The target is a RidA family protein from Pseudomonadota.

Target sequence: MSSIVFHRAPSAAPPPPSARYSHAVEAGGWLYVTGQLPVDPDAPDHPLPEGIEAQAQLCFRNLERIVEHAGFALSNTVFVRIYLREFDADYTDFNRVYDRYFDDAARLPARTTIGVAQLGRNARVEIDAVLHAVR

Starting minibinder sequence: MTLAEKAAEAARRLTAEAERIARERYPEPTDSRPYPYVYPYKGRNYLRLLYSFRAEGRFRLLLMPIVELD

All structures and binding changes here come from a model's assessment of each variant's interface, not from measurement.

## Round 1: Ser52Glu and Phe59Thr

Binder Ser52, on strand 2, only grazes target Gln57, while Phe59, on strand 3, rests against target Gln57, Arg100 and Tyr101. Predicted binding is stronger with the two mutations, and this variant becomes the parent sequence.

Glu52 forms a salt bridge with target Arg100 and a hydrogen bond to Gln57. Thr59 stays against target Arg100 and Tyr101 and adds a hydrogen bond to the Arg100 backbone. This helical patch probably favors complementary polar groups, although either mutation could account for the gain.

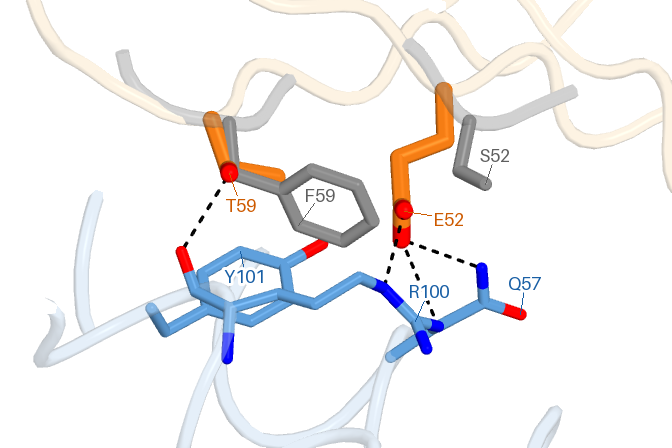
Phe59Thr and Ser52Glu, with old side chains in gray, new ones in orange, and target Gln57, Arg100 and Tyr101 in blue. Each close-up shows one of several predicted models, with close polar atoms joined by dashes; only those that persist from model to model count as bonds in the text.

## Round 2: Thr59Gln and Leu63Trp

On binder strand 3, Thr59 hydrogen bonds to the backbone of target Arg100, and Leu63 lies against target Pro41 and Leu58. The variant's predicted binding is much weaker, so the parent sequence stays.

The model cannot place this binder reliably, leaving its contacts unknown. Tryptophan may be too bulky for the leucine's hydrophobic site, and glutamine may be too long to reproduce threonine's bond.

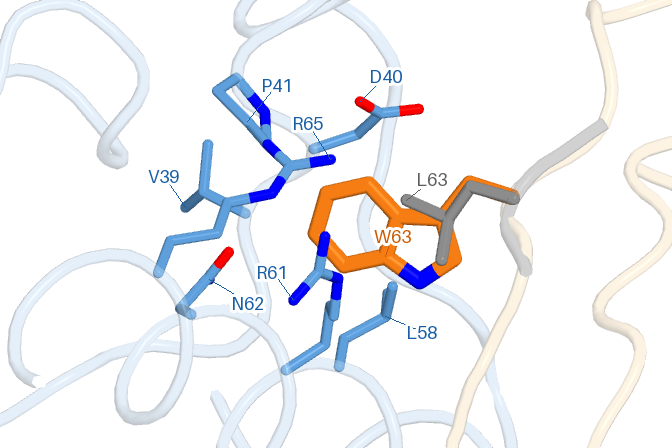
Leu63Trp among target residues including Pro41, Leu58 and Arg61.

## Round 3: Arg58Tyr and Ile66Arg

Binder Arg58, on strand 3, makes a salt bridge with target Glu64, and Ile66, in a loop, brushes target Asp40 and Ala43. Together the mutations make predicted binding much weaker, and both are dropped.

Tyr58 hydrogen bonds to target Ser75, and Arg66 leans on target His46. Binder Arg60 takes over the pairing with target Glu64. These contacts apparently do not make up for losing the positive charge at 58, though Arg66 may carry its own cost.

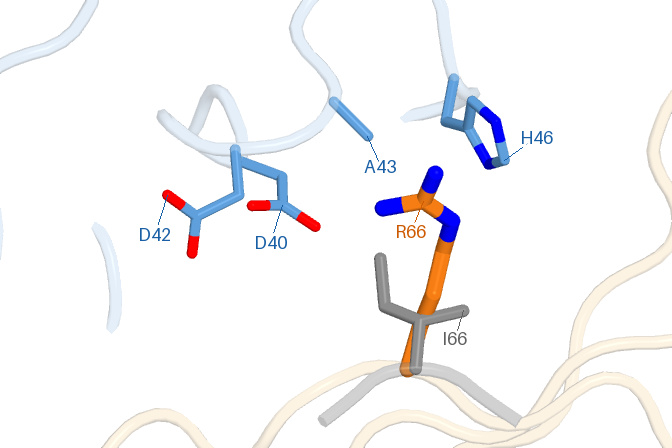
Ile66Arg near target Asp40, Asp42, Ala43 and His46.

## Round 4: Glu52Trp and Leu61Tyr

Binder Glu52 bonds with target Gln57 and Arg100. Leu61, on strand 3, sits against target Gln57 and Arg61, with a backbone hydrogen bond to the latter. Binding is predicted to be far weaker than for the parent sequence.

No dependable bound structure emerges. Removing a salt bridge while crowding two larger rings around target Gln57 is a plausible cause.

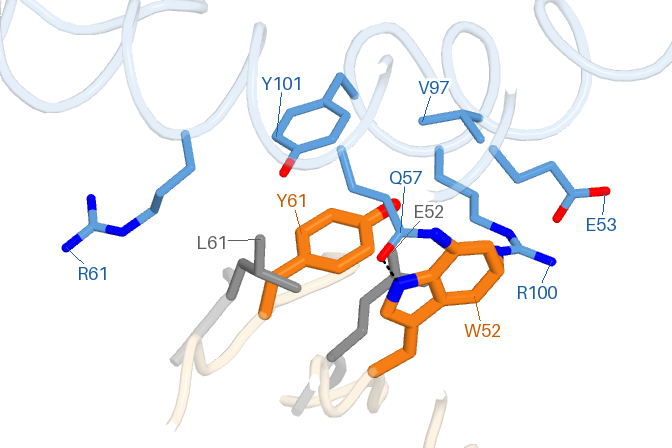
Leu61Tyr and Glu52Trp, with target residues including Gln57, Arg61, Arg100 and Tyr101.

## Round 5: Tyr39Asn and Arg58Ile

Binder Tyr39, on strand 1, covers target loop residues His46 and Pro47 and hydrogen bonds to the histidine. Arg58 pairs with target Glu64. Replacing both gives much weaker predicted binding, and neither change is kept.

The binder's placement is uncertain. Asparagine lacks tyrosine's broad ring and isoleucine cannot form a salt bridge, so two separate attachment points may be lost at once.

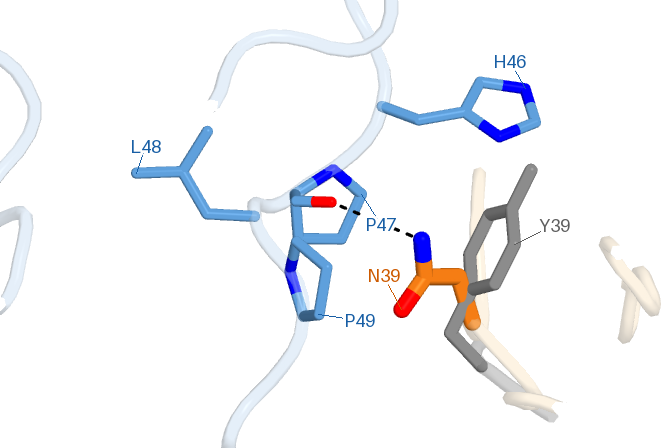
Tyr39Asn beside target His46, Pro47, Leu48 and Pro49.

## Round 6: Ala18Gly and Tyr35Ser

Binder Ala18, in helix 1, has no consistent contact with the target. Tyr35, on strand 1, touches target Glu53 and Gln57 and hydrogen bonds to Glu53. Predicted binding comes out stronger, and both mutations enter the parent sequence.

Gly18 remains off the interface, and Ser35 hardly reaches target Gln57. Elsewhere, binder Arg33 settles against target Arg100, and binder Glu52 gains a hydrogen bond to target Tyr101. A small residue at 35 may let its neighbors fit better, although an effect of Gly18 cannot be excluded.

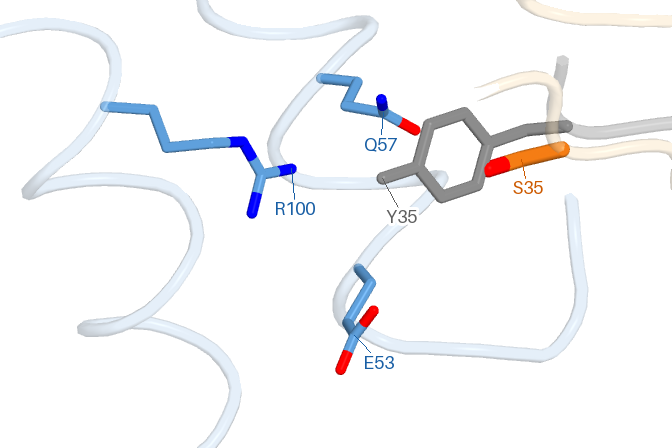
Tyr35Ser with target Glu53, Gln57 and Arg100.

## Round 7: Val38Thr and Pro40Arg

Both positions lie on binder strand 1, where Val38 makes no lasting target contact and Pro40 just skims target Pro47. The pair yields stronger predicted binding and is carried forward in the parent sequence.

Thr38 and Arg40 engage the target as little as the residues they replace, so the contacts do not explain the improvement.

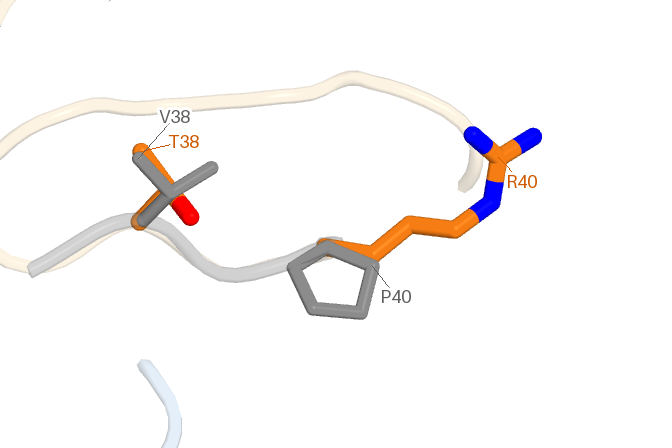
Pro40Arg and Val38Thr, with no target residue near enough to be drawn.

## Round 8: Arg48Glu and Arg58Leu

Binder Arg48, on strand 2, forms salt bridges with target Asp40 and Asp42. Arg58 now pairs with both Glu64 and Glu68 of the target. Without these arginines, predicted binding is much weaker, and the parent sequence stands.

The model finds no convincing arrangement for the complex. Glu48 would probably be repelled by the target's aspartates, and Leu58 offers its glutamates no countercharge.

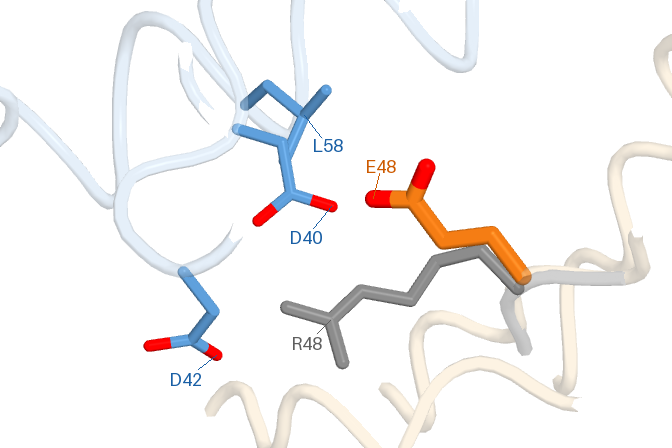
Arg48Glu laid onto the parent sequence's pose, with target Asp40, Asp42 and Leu58.

## Round 9: Ser35Leu and Leu50Met

Binder Ser35 has only marginal contact with target Gln57, whereas Leu50, on strand 2, nestles against target Ala54, Gln57 and Leu58. This variant is set aside, with far weaker predicted binding.

Leu35 now presses on target Gln57, and Met50 retains target Ala54 and Leu58. Binder Arg33 trades its contact with target Arg100 for a salt bridge to Glu53, and binder Glu52 loses its bond to target Tyr101. The contacts gained in round 6 are thus undone, suggesting that bulk at 35 is unfavorable, though methionine may also fit less well.

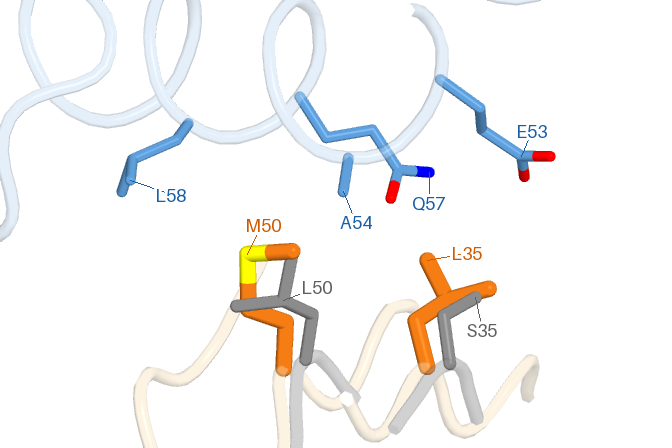
Leu50Met and Ser35Leu with target Glu53, Ala54, Gln57 and Leu58.

## Round 10: Tyr37Val and Leu61Ala

Binder Tyr37, on strand 1, lies on target Pro49, and Leu61 spans target Gln57 and Arg61. Shrinking both leaves predicted binding much weaker than the parent sequence's.

Val37 loses the proline and only brushes target Ala54, while Ala61 reaches target Arg61 alone. Binder Ser35 gains a hydrogen bond to target Gln57, but binder Arg48 and Leu50 lose their respective links to target Asp42 (the salt bridge) and Ala54. The smaller side chains likely cover too little nonpolar surface to keep the sheet well seated.

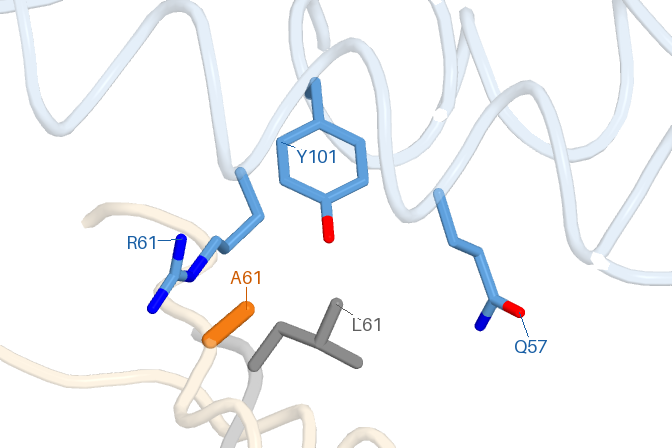
Leu61Ala near target Gln57, Arg61 and Tyr101.

## Round 11: Arg33Val and Arg48Phe

Binder Arg33, on strand 1, touches target Arg100 despite their like charges, and Arg48 bridges target Asp40 and Asp42. The result is much weaker predicted binding, and both mutations are discarded.

The modelled complex is too uncertain to show contacts. Any relief of repulsion at 33 seems outweighed, perhaps because phenylalanine cannot pair with the target's acidic loop.

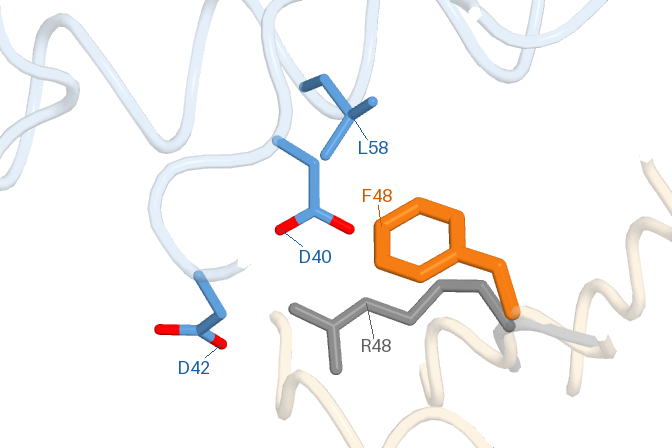
Arg48Phe superimposed on the parent sequence's pose, beside target Asp40, Asp42 and Leu58.

## Round 12: Tyr37Ile and Ile66Tyr

Binder Tyr37 covers target Pro49, while Ile66 sits at the fringe of target Asp40 and Ala43. Predicted binding is weaker, leaving the parent sequence in place.

Ile37 scarcely meets target Pro49 and Ala54, and Tyr66 rests on target Ala43 and His46. Binder Leu63 shifts from target Pro41 to Asp40, and binder Arg48 loses its salt bridge to target Asp42. As with valine, a branched aliphatic residue at 37 appears to be a poor substitute for a flat ring against proline.

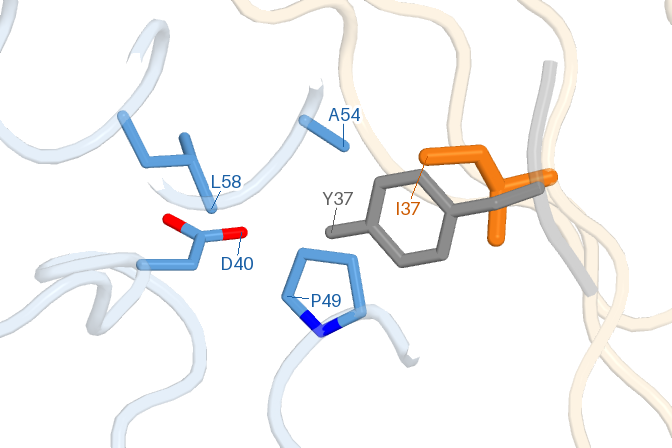
Tyr37Ile with target Asp40, Pro49, Ala54 and Leu58.

## Round 13: Glu52Ala and Thr59Ser

Binder Glu52 pairs with target Arg100 and hydrogen bonds to Gln57 and Tyr101. Thr59 bonds to the target's Arg100 backbone and touches Tyr101. Trimming the two gives weaker predicted binding, so neither mutation is retained.

Ala52 keeps only a faint contact with target Gln57. Ser59 touches target Arg100 and Tyr101 without the backbone bond, which binder Arg54 now makes. The loss of glutamate's polar network is a likely cause, though serine may contribute.

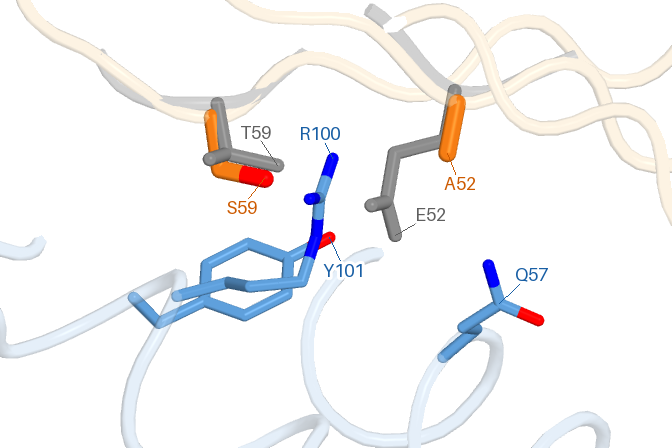
Thr59Ser and Glu52Ala beside target Gln57, Arg100 and Tyr101.

## Round 14: Arg48His and Leu61Trp

Binder Arg48 engages target Asp40 and Asp42, and Leu61 fits against target Gln57 and Arg61. Compared with the parent sequence, the variant is predicted to bind far more weakly.

Its position on the target is unresolved. Histidine, shorter than arginine and mostly neutral, probably cannot hold both aspartates, and tryptophan may overfill the site at 61.

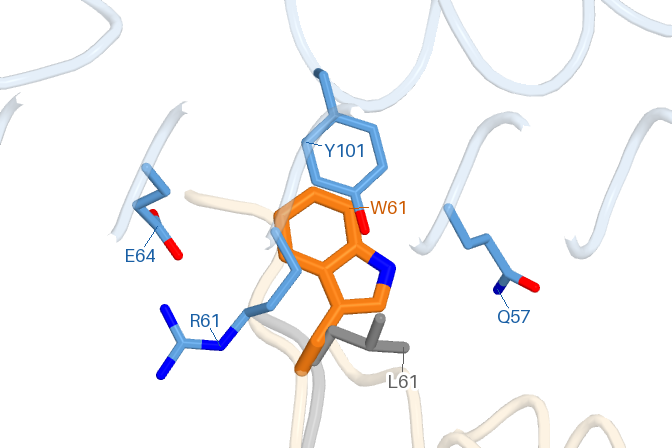
Leu61Trp laid onto the parent sequence's pose, with target Gln57, Arg61, Glu64 and Tyr101.

## Round 15: Ser35His and Tyr39Gln

Binder Ser35 lightly touches target Gln57, and Tyr39 lies across target His46 and Pro47. Predicted binding becomes much weaker, and the parent sequence is kept.

His35 hydrogen bonds to target Gln57, while binder Glu52 loses its bonds to target Gln57 and Tyr101. Gln39 bonds to the backbone of target Pro47 but gives up the ring's packing. Histidine may compete with Glu52, and glutamine probably holds the target loop less well than tyrosine.

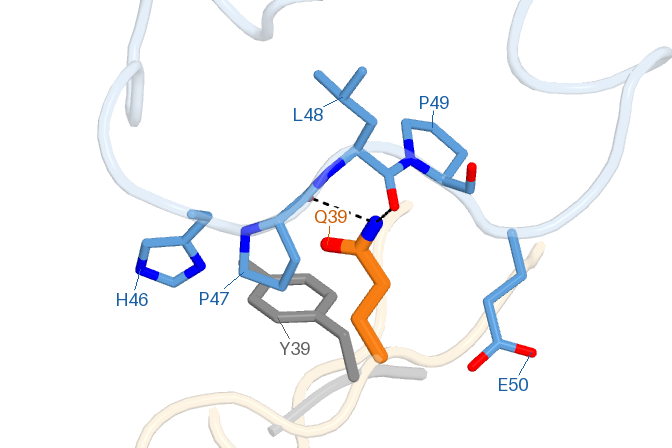
Tyr39Gln alongside target residues His46 through Glu50.

## Round 16: Ser35Gln and Glu52Trp

Binder Ser35 sits at the edge of target Gln57, which Glu52 engages along with target Arg100 and Tyr101. These mutations bring far weaker predicted binding and are not adopted.

Gln35 touches target Ala54 and hydrogen bonds to Gln57. Trp52 spreads over target Gln57, Val97 and Arg100 without glutamate's polar bonds. Added surface contact seems a poor exchange for charge pairing, and the larger residue at 35 may add to the cost.

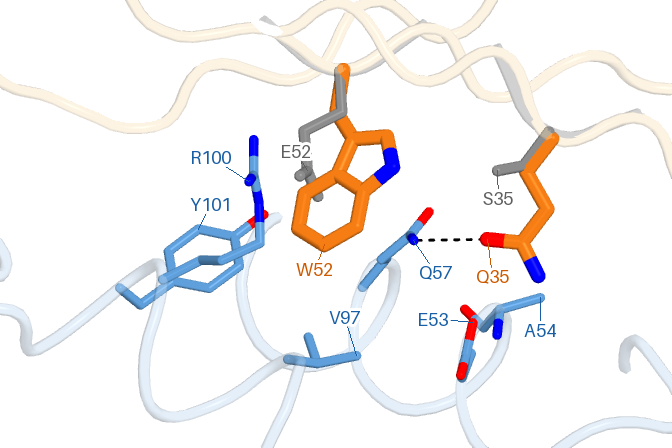
Glu52Trp and Ser35Gln with target residues including Ala54, Gln57, Val97 and Arg100.

## Final design

The best design is the round 7 variant, with much stronger predicted binding than the start and a confidently modelled interface. It carries Ala18Gly, Tyr35Ser, Val38Thr, Pro40Arg, Ser52Glu and Phe59Thr.

Final sequence: MTLAEKAAEAARRLTAEGERIARERYPEPTDSRPSPYTYRYKGRNYLRLLYEFRAEGRTRLLLMPIVELD

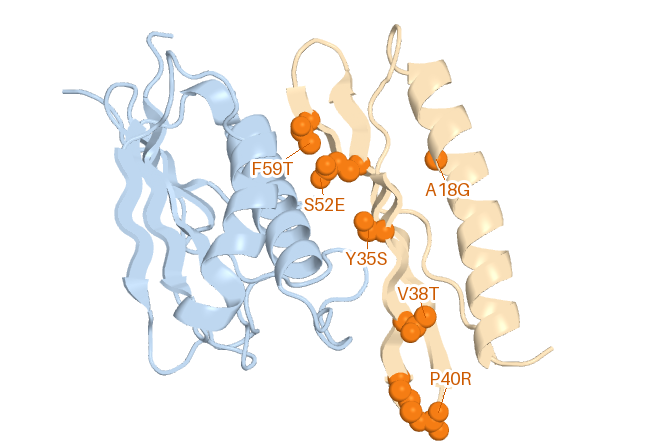
The final complex, with the target in pale blue, the binder in pale orange and side chains that differ from the start as orange spheres.

## What this target wants

The predictions favor a three-stranded binding face with matched charges around nonpolar contacts. Because mutations come in pairs, each single-position preference is an inference.

Binder Arg48 meets target Asp40 and Asp42, Arg58 meets target Glu64 and Glu68, and Arg54 meets target Asp103. Binder Glu52 and Thr59 supply polar partners for the target's Gln57, Arg100 and Tyr101 patch. Binder leucines 50, 61 and 63 provide medium-sized hydrophobic side chains along the target helix from Ala54 to Arg61, while binder tyrosines 37, 39, 41 and 46 cover the target loop from Asp45 to Pro49. A small residue is favored at binder position 35.

The predictions disfavor removing the binder's charges at 48, 52 or 58, losing the rings at 37 or 39, enlarging 35, shrinking 61, or putting bulky aromatics at 61 or 63.